How does an antibody hold a helical surface where oily and charged side chains sit side by side? Leucines, methionines and alanines offer a greasy footing that rewards close-fitting nonpolar groups. Arginines and glutamates stand around them, and each wants an opposite charge or a polar partner. A binder has to satisfy both without putting charge onto grease.

The target is a DUF2384 domain-containing protein from Dyella solisilvae, and the binder is an antibody Fv, a heavy chain paired with a light chain. Everything said here about binding is a computed prediction, and the structures are modelled too; nothing has been measured. Residues are numbered straight along each chain, not by an antibody scheme.

Target sequence: MPHQNEFPSTDFARKARSPMADLDRVILAASEVALDRRKVMEWLEEPLAAFRGKTPLQLVAEGQADDLLAYIASVESGFVG

Starting design, the first parent sequence: VH: QVQLVQSGAEVKKPGSSVKVSCKASGGSIRDYRISWVRQAPGQGLEWMGWIIPILRLTNYAQKFQGRVIITADESSNTAYMELNSLKSEDTAVYYCAKTRLKTRGGVISLRNTEDDIWGQGTMVTVSS VL: DIVLTQTPLSLPVSLGDQASISCRSSQSELYDPEFGLVHWYLQKPGQSPKLLIYKNSNRASGVPDRFSGSGSGTDFTLKISRVEAEDLGVYFCSQDVLGLVITFGAGTKLELK

Predicted complex (target, then binder):
């Protein structure tokens, strides 16, 4: 793994927000709090009360991946799934 | 059974826009994912994007982001695909396709289903 | 972006032959092996594509059992146990990553020798 910050965070966030790039970020973050990748995949379609019943996949498709990542970080020590 | 009927062929000049319609009969488009796929003459299939009307959710292929607008009008049971700033490379047959949305525990899944049905296609020719 | 590589691009057959078409995905290891489902379509001359196989191995309604799909990870296969004249046309694999990104292979033309 390279040292850190493999992309300029500001430039990348402004230029290259695609659903696939956002999905990758969400899966990686969720995988750090979950031991089972399949559970992460299933969680992607689980409605989240914190987002008025929207699923992680819906949030990514709507361009709200950053909010979802913040949510994951906020519950990391408590493991949501 | 839901059927998809698309608007007729169009000839457009470079720089203009085209809006192709996709009218469903035999069921509401509200409950489906409506995808748009194009095929240039003699070429393969290229996904452009989709809409899920009941979720008010759209998603576009990165290549078309900024040029394509996909909408749905539930009152006329019609989906639309508008492609702007046309170039000769946009000459293609444009298809709409519907995929039935599955639910799991009351939640609509984005997964594909076995009832994938395609419209007849709309030829769009871009030439000066 | 995900690229699907189909092989062969052209597959000449005699009626009654078994046919096999390969589709390989460039999807990242992040989605492997239980992620990134592959679908198969047949487009006959002058027609819209028709779904044959969805989610790797499930036959769509009305599709004969001589069609089968298999695969895992990044390598997927469509097989036709006994080719009939109605099976001729272009076969496309498609990958649907949880509905977020849908992509197609370049196609394989199944044609008579």
């Amino acid at each position: 793994m390279p040292h850190q910050n493999e992309f300029p965070s500001t430039d990348f966030a402004r230029k290259a927000r695609s659903p696939m790039a956002d999905l990758d970020r969400v899966i990686l973050a969720a995988s750090e709090v979950a031991l089972d990748r399949r559970k992460v995949m299933e969680w992607l379609e689980e409605p989240l009360a914190a987002f008025r019943g929207k699923t992680p996949l819906q949030l990514v498709a709507e361009g709200q991946a950053d909010d979802l990542l913040a949510y994951i970080a906020s519950v990391e020590s408590g493991f949501v799934g | 059974q839901v059927q998809l009927v698309q608007s007729g062929a169009e000839v457009k000049k470079p720089g203009s826009s085209v809006k192709v319609s996709c009218k469903a009969s035999g069921g509401s488009i509200r409950d489906y994912r409506i995808s748009w796929v194009r095929q240039a003459p003699g070429q393969g299939l290229e996904w452009m994007g989709w809409i899920i009307p009941i979720l008010r959710l759209t998603n576009y292929a990165q290549k078309f982001q900024g040029r394509v607008i996909i909408t749905a009008d539930e009152s006329s049971n019609t989906a639309y695909m508008e492609l702007n700033s046309l170039k000769s490379e946009d000459t293609a047959v444009y298809y709409c396709a519907k995929t039935r949305l599955k639910t799991r525990g009351g939640v609509i899944s984005l997964r594909n289903t076995e009832d994938d049905i395609w419209g007849q296609g709309t030829m769009v020719t871009v030439s000066s | 972006d995900i690229v699907l590589t189909q092989t062969p691009l052209s597959l000449p057959v005699s009626l009654g032959d078994q046919a096999s078409i390969s589709c390989r995905s460039s999807q990242s290891e992040l989605y492997d092996p239980e992620f990134g489902l592959v679908h198969w379509y047949l487009q006959k001359p002058g027609q819209s594509p028709k779904l044959l196989i969805y989610k790797n191995s499930n036959r769509a309604s009305g599709v004969p059992d001589r069609f089968s799909g298999s695969g895992s990870g990044t390598d997927f296969t469509l097989k036709i146990s006994r080719v009939e004249a109605e099976d001729l046309g272009v076969y496309f694999c498609s990958q649907d990553v949880l509905g977020l990104v849908i992509t197609f292979g370049a196609g394989t033309k199944l044609e008579l020798k």

## Candidate 1: CDR-H2 and CDR-L3

Suppose heavy-chain L55→R + light-chain L98→K were present. Would this binder become a poorer binder of the target?

Prediction: Yes, a poorer one, so the parent sequence stays. Heavy-chain L55 only grazes target Q58, while light-chain L98 rests against target L57. The model of the new pair is too uncertain to show what replaces those contacts. Lysine would bring a charge to a leucine-on-leucine contact, which is a plausible cost, but the two substitutions are not separated.

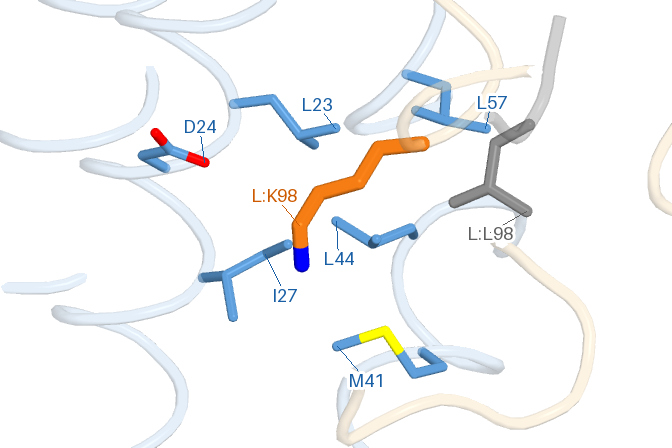
Light-chain L98→K laid onto the earlier design's pose, near target M41, L44 and L57; the old side chain is gray, the new one orange and the target's residues blue. In every panel, a dashed line is a polar contact in that particular model; some don't hold up in repeat predictions, and the text doesn't count them.

## Candidate 2: CDR-H3 and CDR-L1

Label the heavy-chain S109→Y + light-chain Y31→W variant as gain, loss, or neutral with respect to binding.

Prediction: Loss, and the parent sequence is kept. In it, heavy-chain S109 hydrogen-bonds to target E45. Light-chain Y31 lies against target M20, L23, D24 and I27 and also hydrogen-bonds to D24. Tryptophan is aromatic too but lacks tyrosine's hydroxyl, so the bond to D24 may be what suffers. The variant's own pose is not reliable enough to confirm this, or to say which substitution matters more.

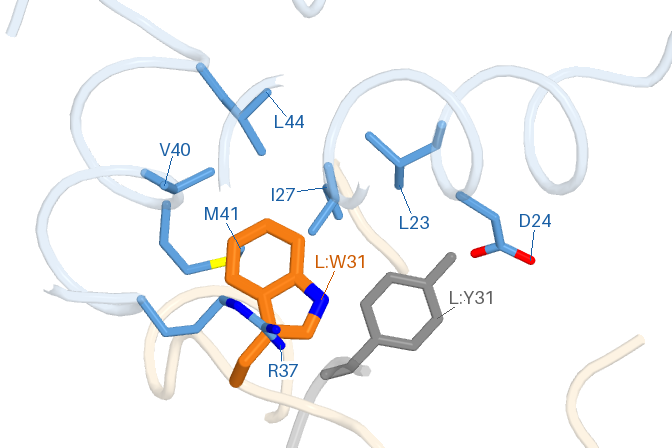
Light-chain Y31→W laid onto the earlier design's pose, with target L23, D24, I27 and R37 among the residues drawn.

## Candidate 3: CDR-H3 and CDR-L1

Is there any binding benefit from heavy-chain D116→N + light-chain F35→Y?

Prediction: None. The pair is a liability, and the parent sequence carries on unchanged. Heavy-chain D116 has no steady contact with the target, whereas light-chain F35 packs against target M41 and L44. Tyrosine keeps the ring and adds a hydroxyl. With no dependable pose for the variant, the contacts do not explain the result or point to either substitution.

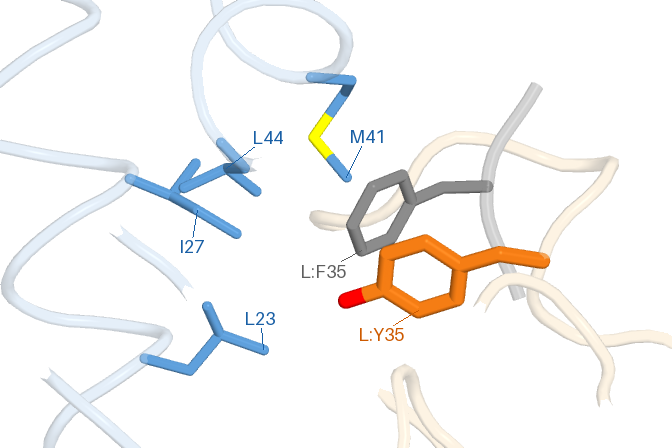
Light-chain F35→Y beside target L23, I27, M41 and L44.

## Candidate 4: CDR-H2 and CDR-H3

Does binding survive heavy-chain L55→F + heavy-chain S109→R intact?

Prediction: No, it weakens, and the parent sequence remains in place. L55 makes only slight contact with target Q58, and S109 hydrogen-bonds to target E45. By charge alone, an arginine should suit a glutamate, so the loss is not what simple electrostatics suggests. The variant's interface is modelled too loosely to settle why.

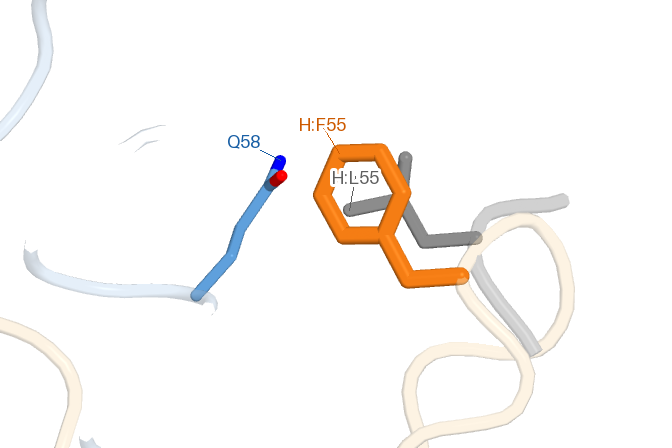
Heavy-chain L55→F laid onto the earlier design's pose, next to target Q58.

## Candidate 5: CDR-H2 and CDR-L1

I'm sorry to bother you, but could you say whether heavy-chain L57→P + light-chain Y31→M is a favourable change for binding the target?

Prediction: No, unfavourable, and the parent sequence stands. Heavy-chain L57 covers target Q58, A61 and E62, while light-chain Y31 touches M20, L23, D24 and I27 and hydrogen-bonds to D24. Proline is smaller and stiffer than leucine, so it probably covers those helix residues less well. That is an inference, since the new contacts cannot be read with confidence and methionine changes the other site at the same time.

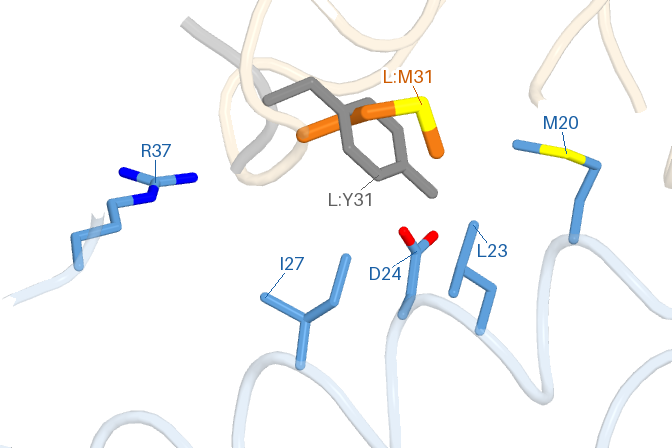
Light-chain Y31→M near target M20, L23, D24, I27 and R37.

## Candidate 6: CDR-H3

Suppose heavy-chain L110→V were present. Would this binder become a poorer binder of the target?

Prediction: Yes, a poorer one; the parent sequence keeps its leucine. L110 does two jobs: its backbone hydrogen-bonds to target E45, and its side chain packs on target L57. Valine is nonpolar too but shorter, so it may fill the space beside L57 less well. This substitution stands alone, so the predicted loss belongs to it, although the variant's pose is unclear.

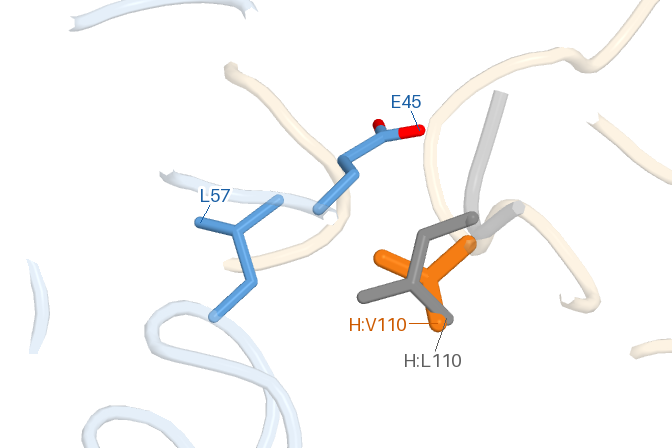
Heavy-chain L110→V beside target E45 and L57.

## Candidate 7: CDR-H3

Label the heavy-chain I108→A + heavy-chain R111→K variant as gain, loss, or neutral with respect to binding.

Prediction: Loss, with the parent sequence retained. Both residues are only marginal neighbours of the target: I108 skims E45 and Q58, and R111 skims E45. Alanine gives up most of isoleucine's nonpolar bulk, which may contribute, while lysine preserves the positive charge. The model gives no trustworthy view of the new contacts, and the two effects remain entangled.

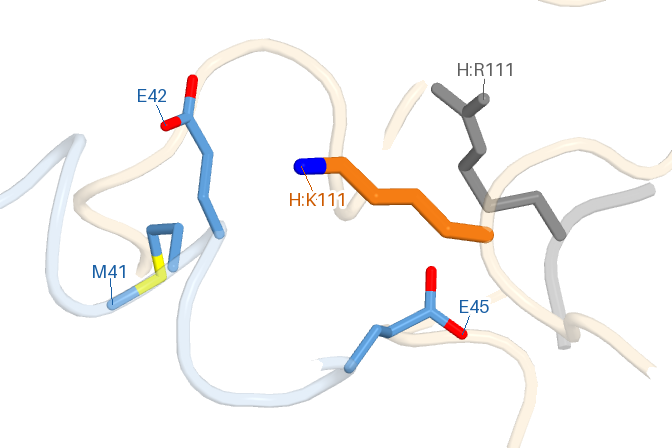
Heavy-chain R111→K laid onto the earlier design's pose, near target M41, E42 and E45.

## Candidate 8: CDR-L1 and CDR-L3

Is there any binding benefit from light-chain F35→Y + light-chain L100→F?

Prediction: Yes, a large predicted benefit, and both substitutions enter the parent sequence. F100 keeps the contacts L100 has with target L23, L57, V60 and A61 and adds P19. Y35 still packs on M41, gives up L44 and gains a hydrogen bond to target E42. Nearby, heavy-chain N59 now meets A61 and heavy-chain Q62 meets R17 and S18, while light-chain L98 leaves L57. Phenylalanine's larger nonpolar surface plausibly helps in this oily pocket, but the pair shares the credit. F35→Y also appears in candidate 3, where its company is different and the result is a loss.

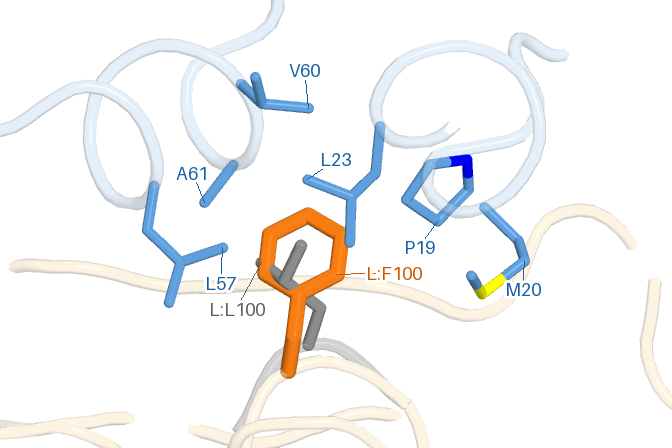
Light-chain L100→F among target P19, M20, L23, L57, V60 and A61.

## Candidate 9: CDR-L1

Does binding survive light-chain L37→P intact?

Prediction: Yes, and it improves, so P37 joins the parent sequence. Position 37 has no steady contact with the target before or after. The changes elsewhere look unhelpful, if anything: light-chain E34 comes close to target E42, which has the same charge, and heavy-chain L110 loses its contact with target L57. The contacts therefore do not account for the expected gain.

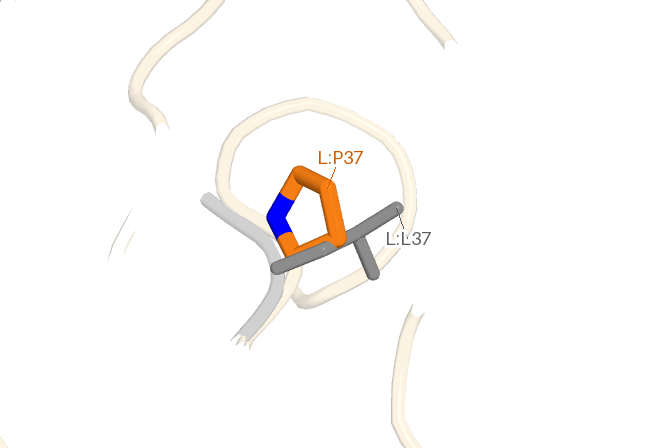
Light-chain L37→P, with no target residue close enough to be drawn.

## Candidate 10: CDR-H1

I'm sorry to bother you, but could you say whether heavy-chain R33→K is a favourable change for binding the target?

Prediction: Yes, favourable, and K33 is carried forward in the parent sequence. The side chain touches no target residue steadily in either form, and its positive charge is conserved. The differences lie elsewhere. Heavy-chain R104 forms a salt bridge with target E45, L110 returns to target L57, and light-chain L98 reaches L44. In exchange, the hydrogen bonds from S109 and the L110 backbone to E45 disappear, as does a salt bridge between heavy-chain R111 and target E42. Such a mixed exchange does not clearly explain the improvement.

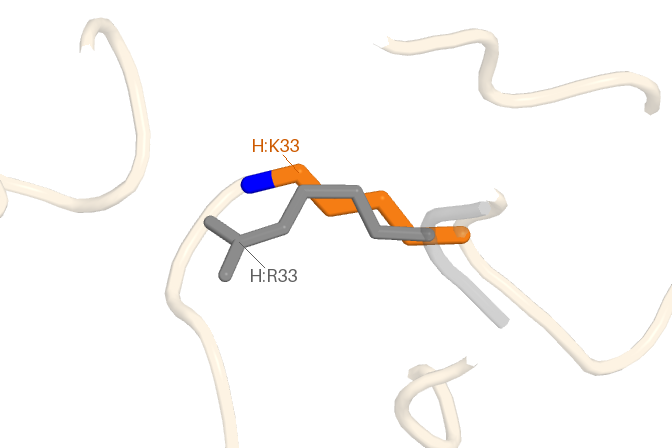
Heavy-chain R33→K, with no target residue close enough to be drawn.

## Candidate 11: CDR-H2 and CDR-L1

Suppose heavy-chain T58→I + light-chain Y35→L were present. Would this binder become a poorer binder of the target?

Prediction: Yes, a far poorer one, and the parent sequence is unchanged. Position 58 skims target A61 with either residue, and position 35 packs on M41 with either. Around them, heavy-chain N59 loses A61 and light-chain L98 loses M41, although S109 regains its bond to E45 and light-chain L30 gains D24 and I27. Leucine lacks tyrosine's ring and hydroxyl, which may matter, but the contacts do not explain so large a drop.

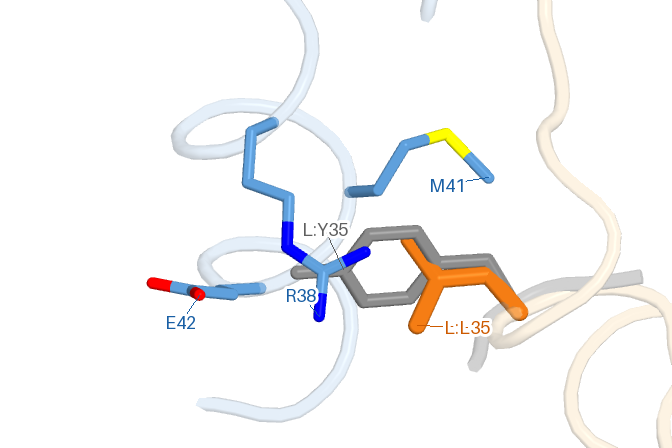
Light-chain Y35→L beside target R38, M41 and E42.

## Candidate 12: CDR-H2 and CDR-L1

Label the heavy-chain N59→D + light-chain D32→N variant as gain, loss, or neutral with respect to binding.

Prediction: Loss, and a large one; the parent sequence holds. In it, heavy-chain N59 packs on target P19 and A61, and light-chain D32 forms a salt bridge with target R38. Asparagine has no charge with which to keep that salt bridge, a likely cost. The variant's pose is not dependable, and this pairing cannot divide the blame.

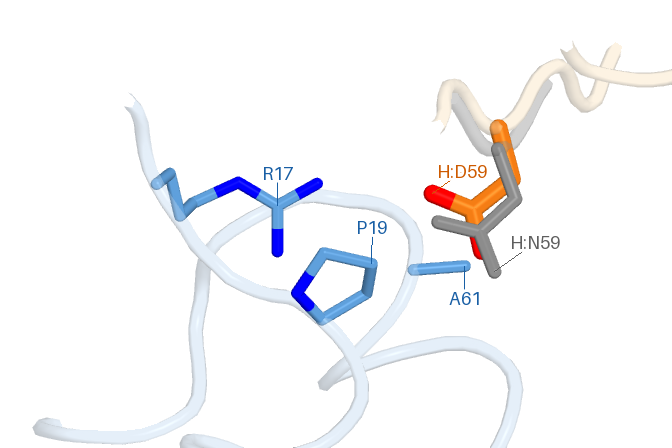
Heavy-chain N59→D laid onto the earlier design's pose, near target R17, P19 and A61.

## Candidate 13: CDR-L1 and CDR-L3

Is there any binding benefit from light-chain Y35→M + light-chain F100→L?

Prediction: None. It's a serious liability, and the parent sequence keeps both aromatics. M35 leaves target M41 for L23 and I27. L100 retains P19, L23, L57 and A61 but loses V60. Heavy-chain L57 also drops Q58, and light-chain L98 drops M41; new contacts from light-chain I2 to M20 and Y31 to I27 do not make up for this. Losing aromatic surface is a reasonable suspect, shared between the two positions.

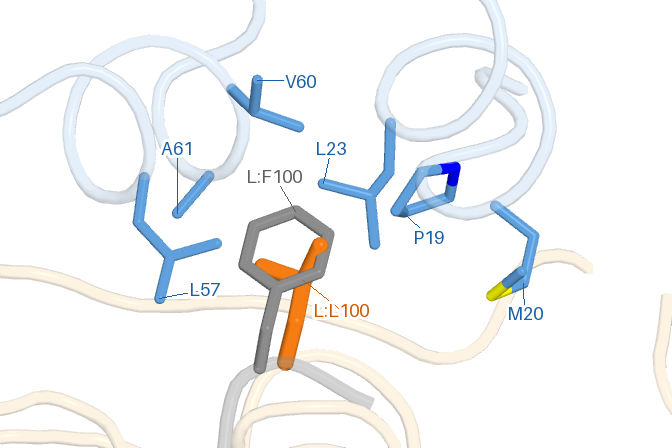
Light-chain F100→L among target P19, M20, L23, L57, V60 and A61.

## Candidate 14: CDR-H2

Does binding survive heavy-chain L57→W intact?

Prediction: No, it weakens greatly, and the parent sequence keeps leucine here. W57 still covers target Q58 and A61 and adds target L57, but it loses E62. Heavy-chain L110 no longer packs on target L57, even as its backbone and S109 regain hydrogen bonds to E45. Tryptophan's bulk may crowd a place that leucine fits. The substitution is alone, so the predicted loss is its own.

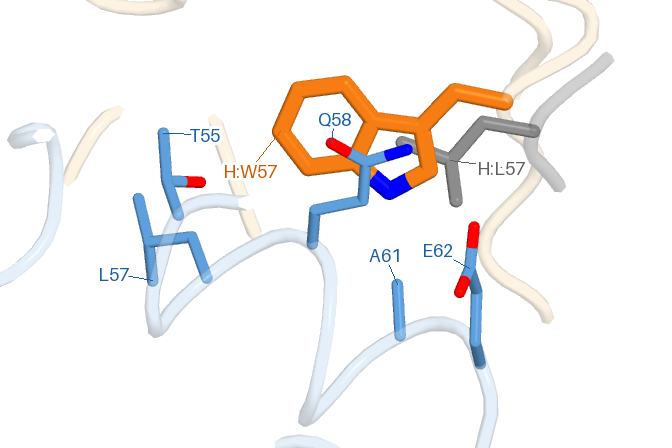
Heavy-chain L57→W near target T55, L57, Q58, A61 and E62.

## Candidate 15: CDR-H2

I'm sorry to bother you, but could you say whether heavy-chain N59→D is a favourable change for binding the target?

Prediction: No, markedly unfavourable, and the parent sequence stays as it is. N59 rests on target P19 and A61, both nonpolar. Aspartate is nearly the same size but charged, and a charge is probably costly against that surface. With no other substitution present, N59→D alone is enough for a large predicted loss, though its new contacts cannot be seen reliably.

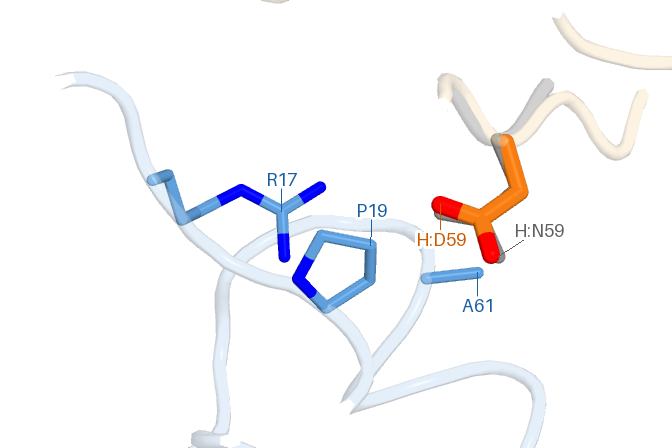
Heavy-chain N59→D laid onto the earlier design's pose, near target R17, P19 and A61.

## What this target wants from a binder

Which sequence comes out best? The one carrying heavy-chain R33→K and light-chain F35→Y, L37→P and L100→F, predicted to bind far better than the starting design.

Best design: VH: QVQLVQSGAEVKKPGSSVKVSCKASGGSIRDYKISWVRQAPGQGLEWMGWIIPILRLTNYAQKFQGRVIITADESSNTAYMELNSLKSEDTAVYYCAKTRLKTRGGVISLRNTEDDIWGQGTMVTVSS VL: DIVLTQTPLSLPVSLGDQASISCRSSQSELYDPEYGPVHWYLQKPGQSPKLLIYKNSNRASGVPDRFSGSGSGTDFTLKISRVEAEDLGVYFCSQDVLGFVITFGAGTKLELK

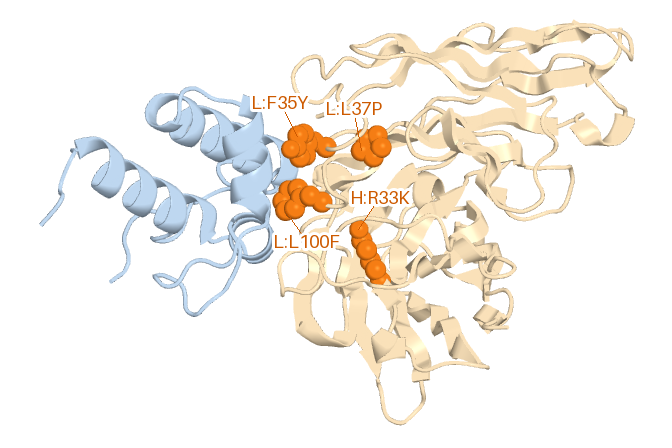
The whole final complex, target pale blue and binder pale orange, with the side chains that differ from the start shown as orange spheres.

Where does the modelled grip come from? Its oily core is light-chain F100 on target P19, L23, L57, V60 and A61, supported by light-chain L98 on M41, L44, E45 and L57. The predictions favor a large aromatic at 100, although it is never tested alone, and a nonpolar residue at 98, where lysine loses in a pair. Heavy-chain L57 and L110 want leucine: tryptophan at 57 and valine at 110 each lose on their own.

What belongs at the edges? Heavy-chain N59 should stay neutral, since aspartate alone is heavily penalised. Opposite charges suit the rim: light-chain E29 and D32 pair with target R37 and R38, and heavy-chain R104 and R111 pair with E45. Keeping D32 acidic is sensible but not proven separately. Light-chain Y35 does well beside F100, and leucine or methionine there loses, always with a partner change.

What remains open? Heavy-chain K33 and light-chain P37 help in the predictions without touching the target, so contacts alone are an incomplete guide. Overall, the predictions favor well-fitted nonpolar side chains at the centre and matched charges around it, and they count against charge on the oily patch or extra bulk at heavy-chain 57.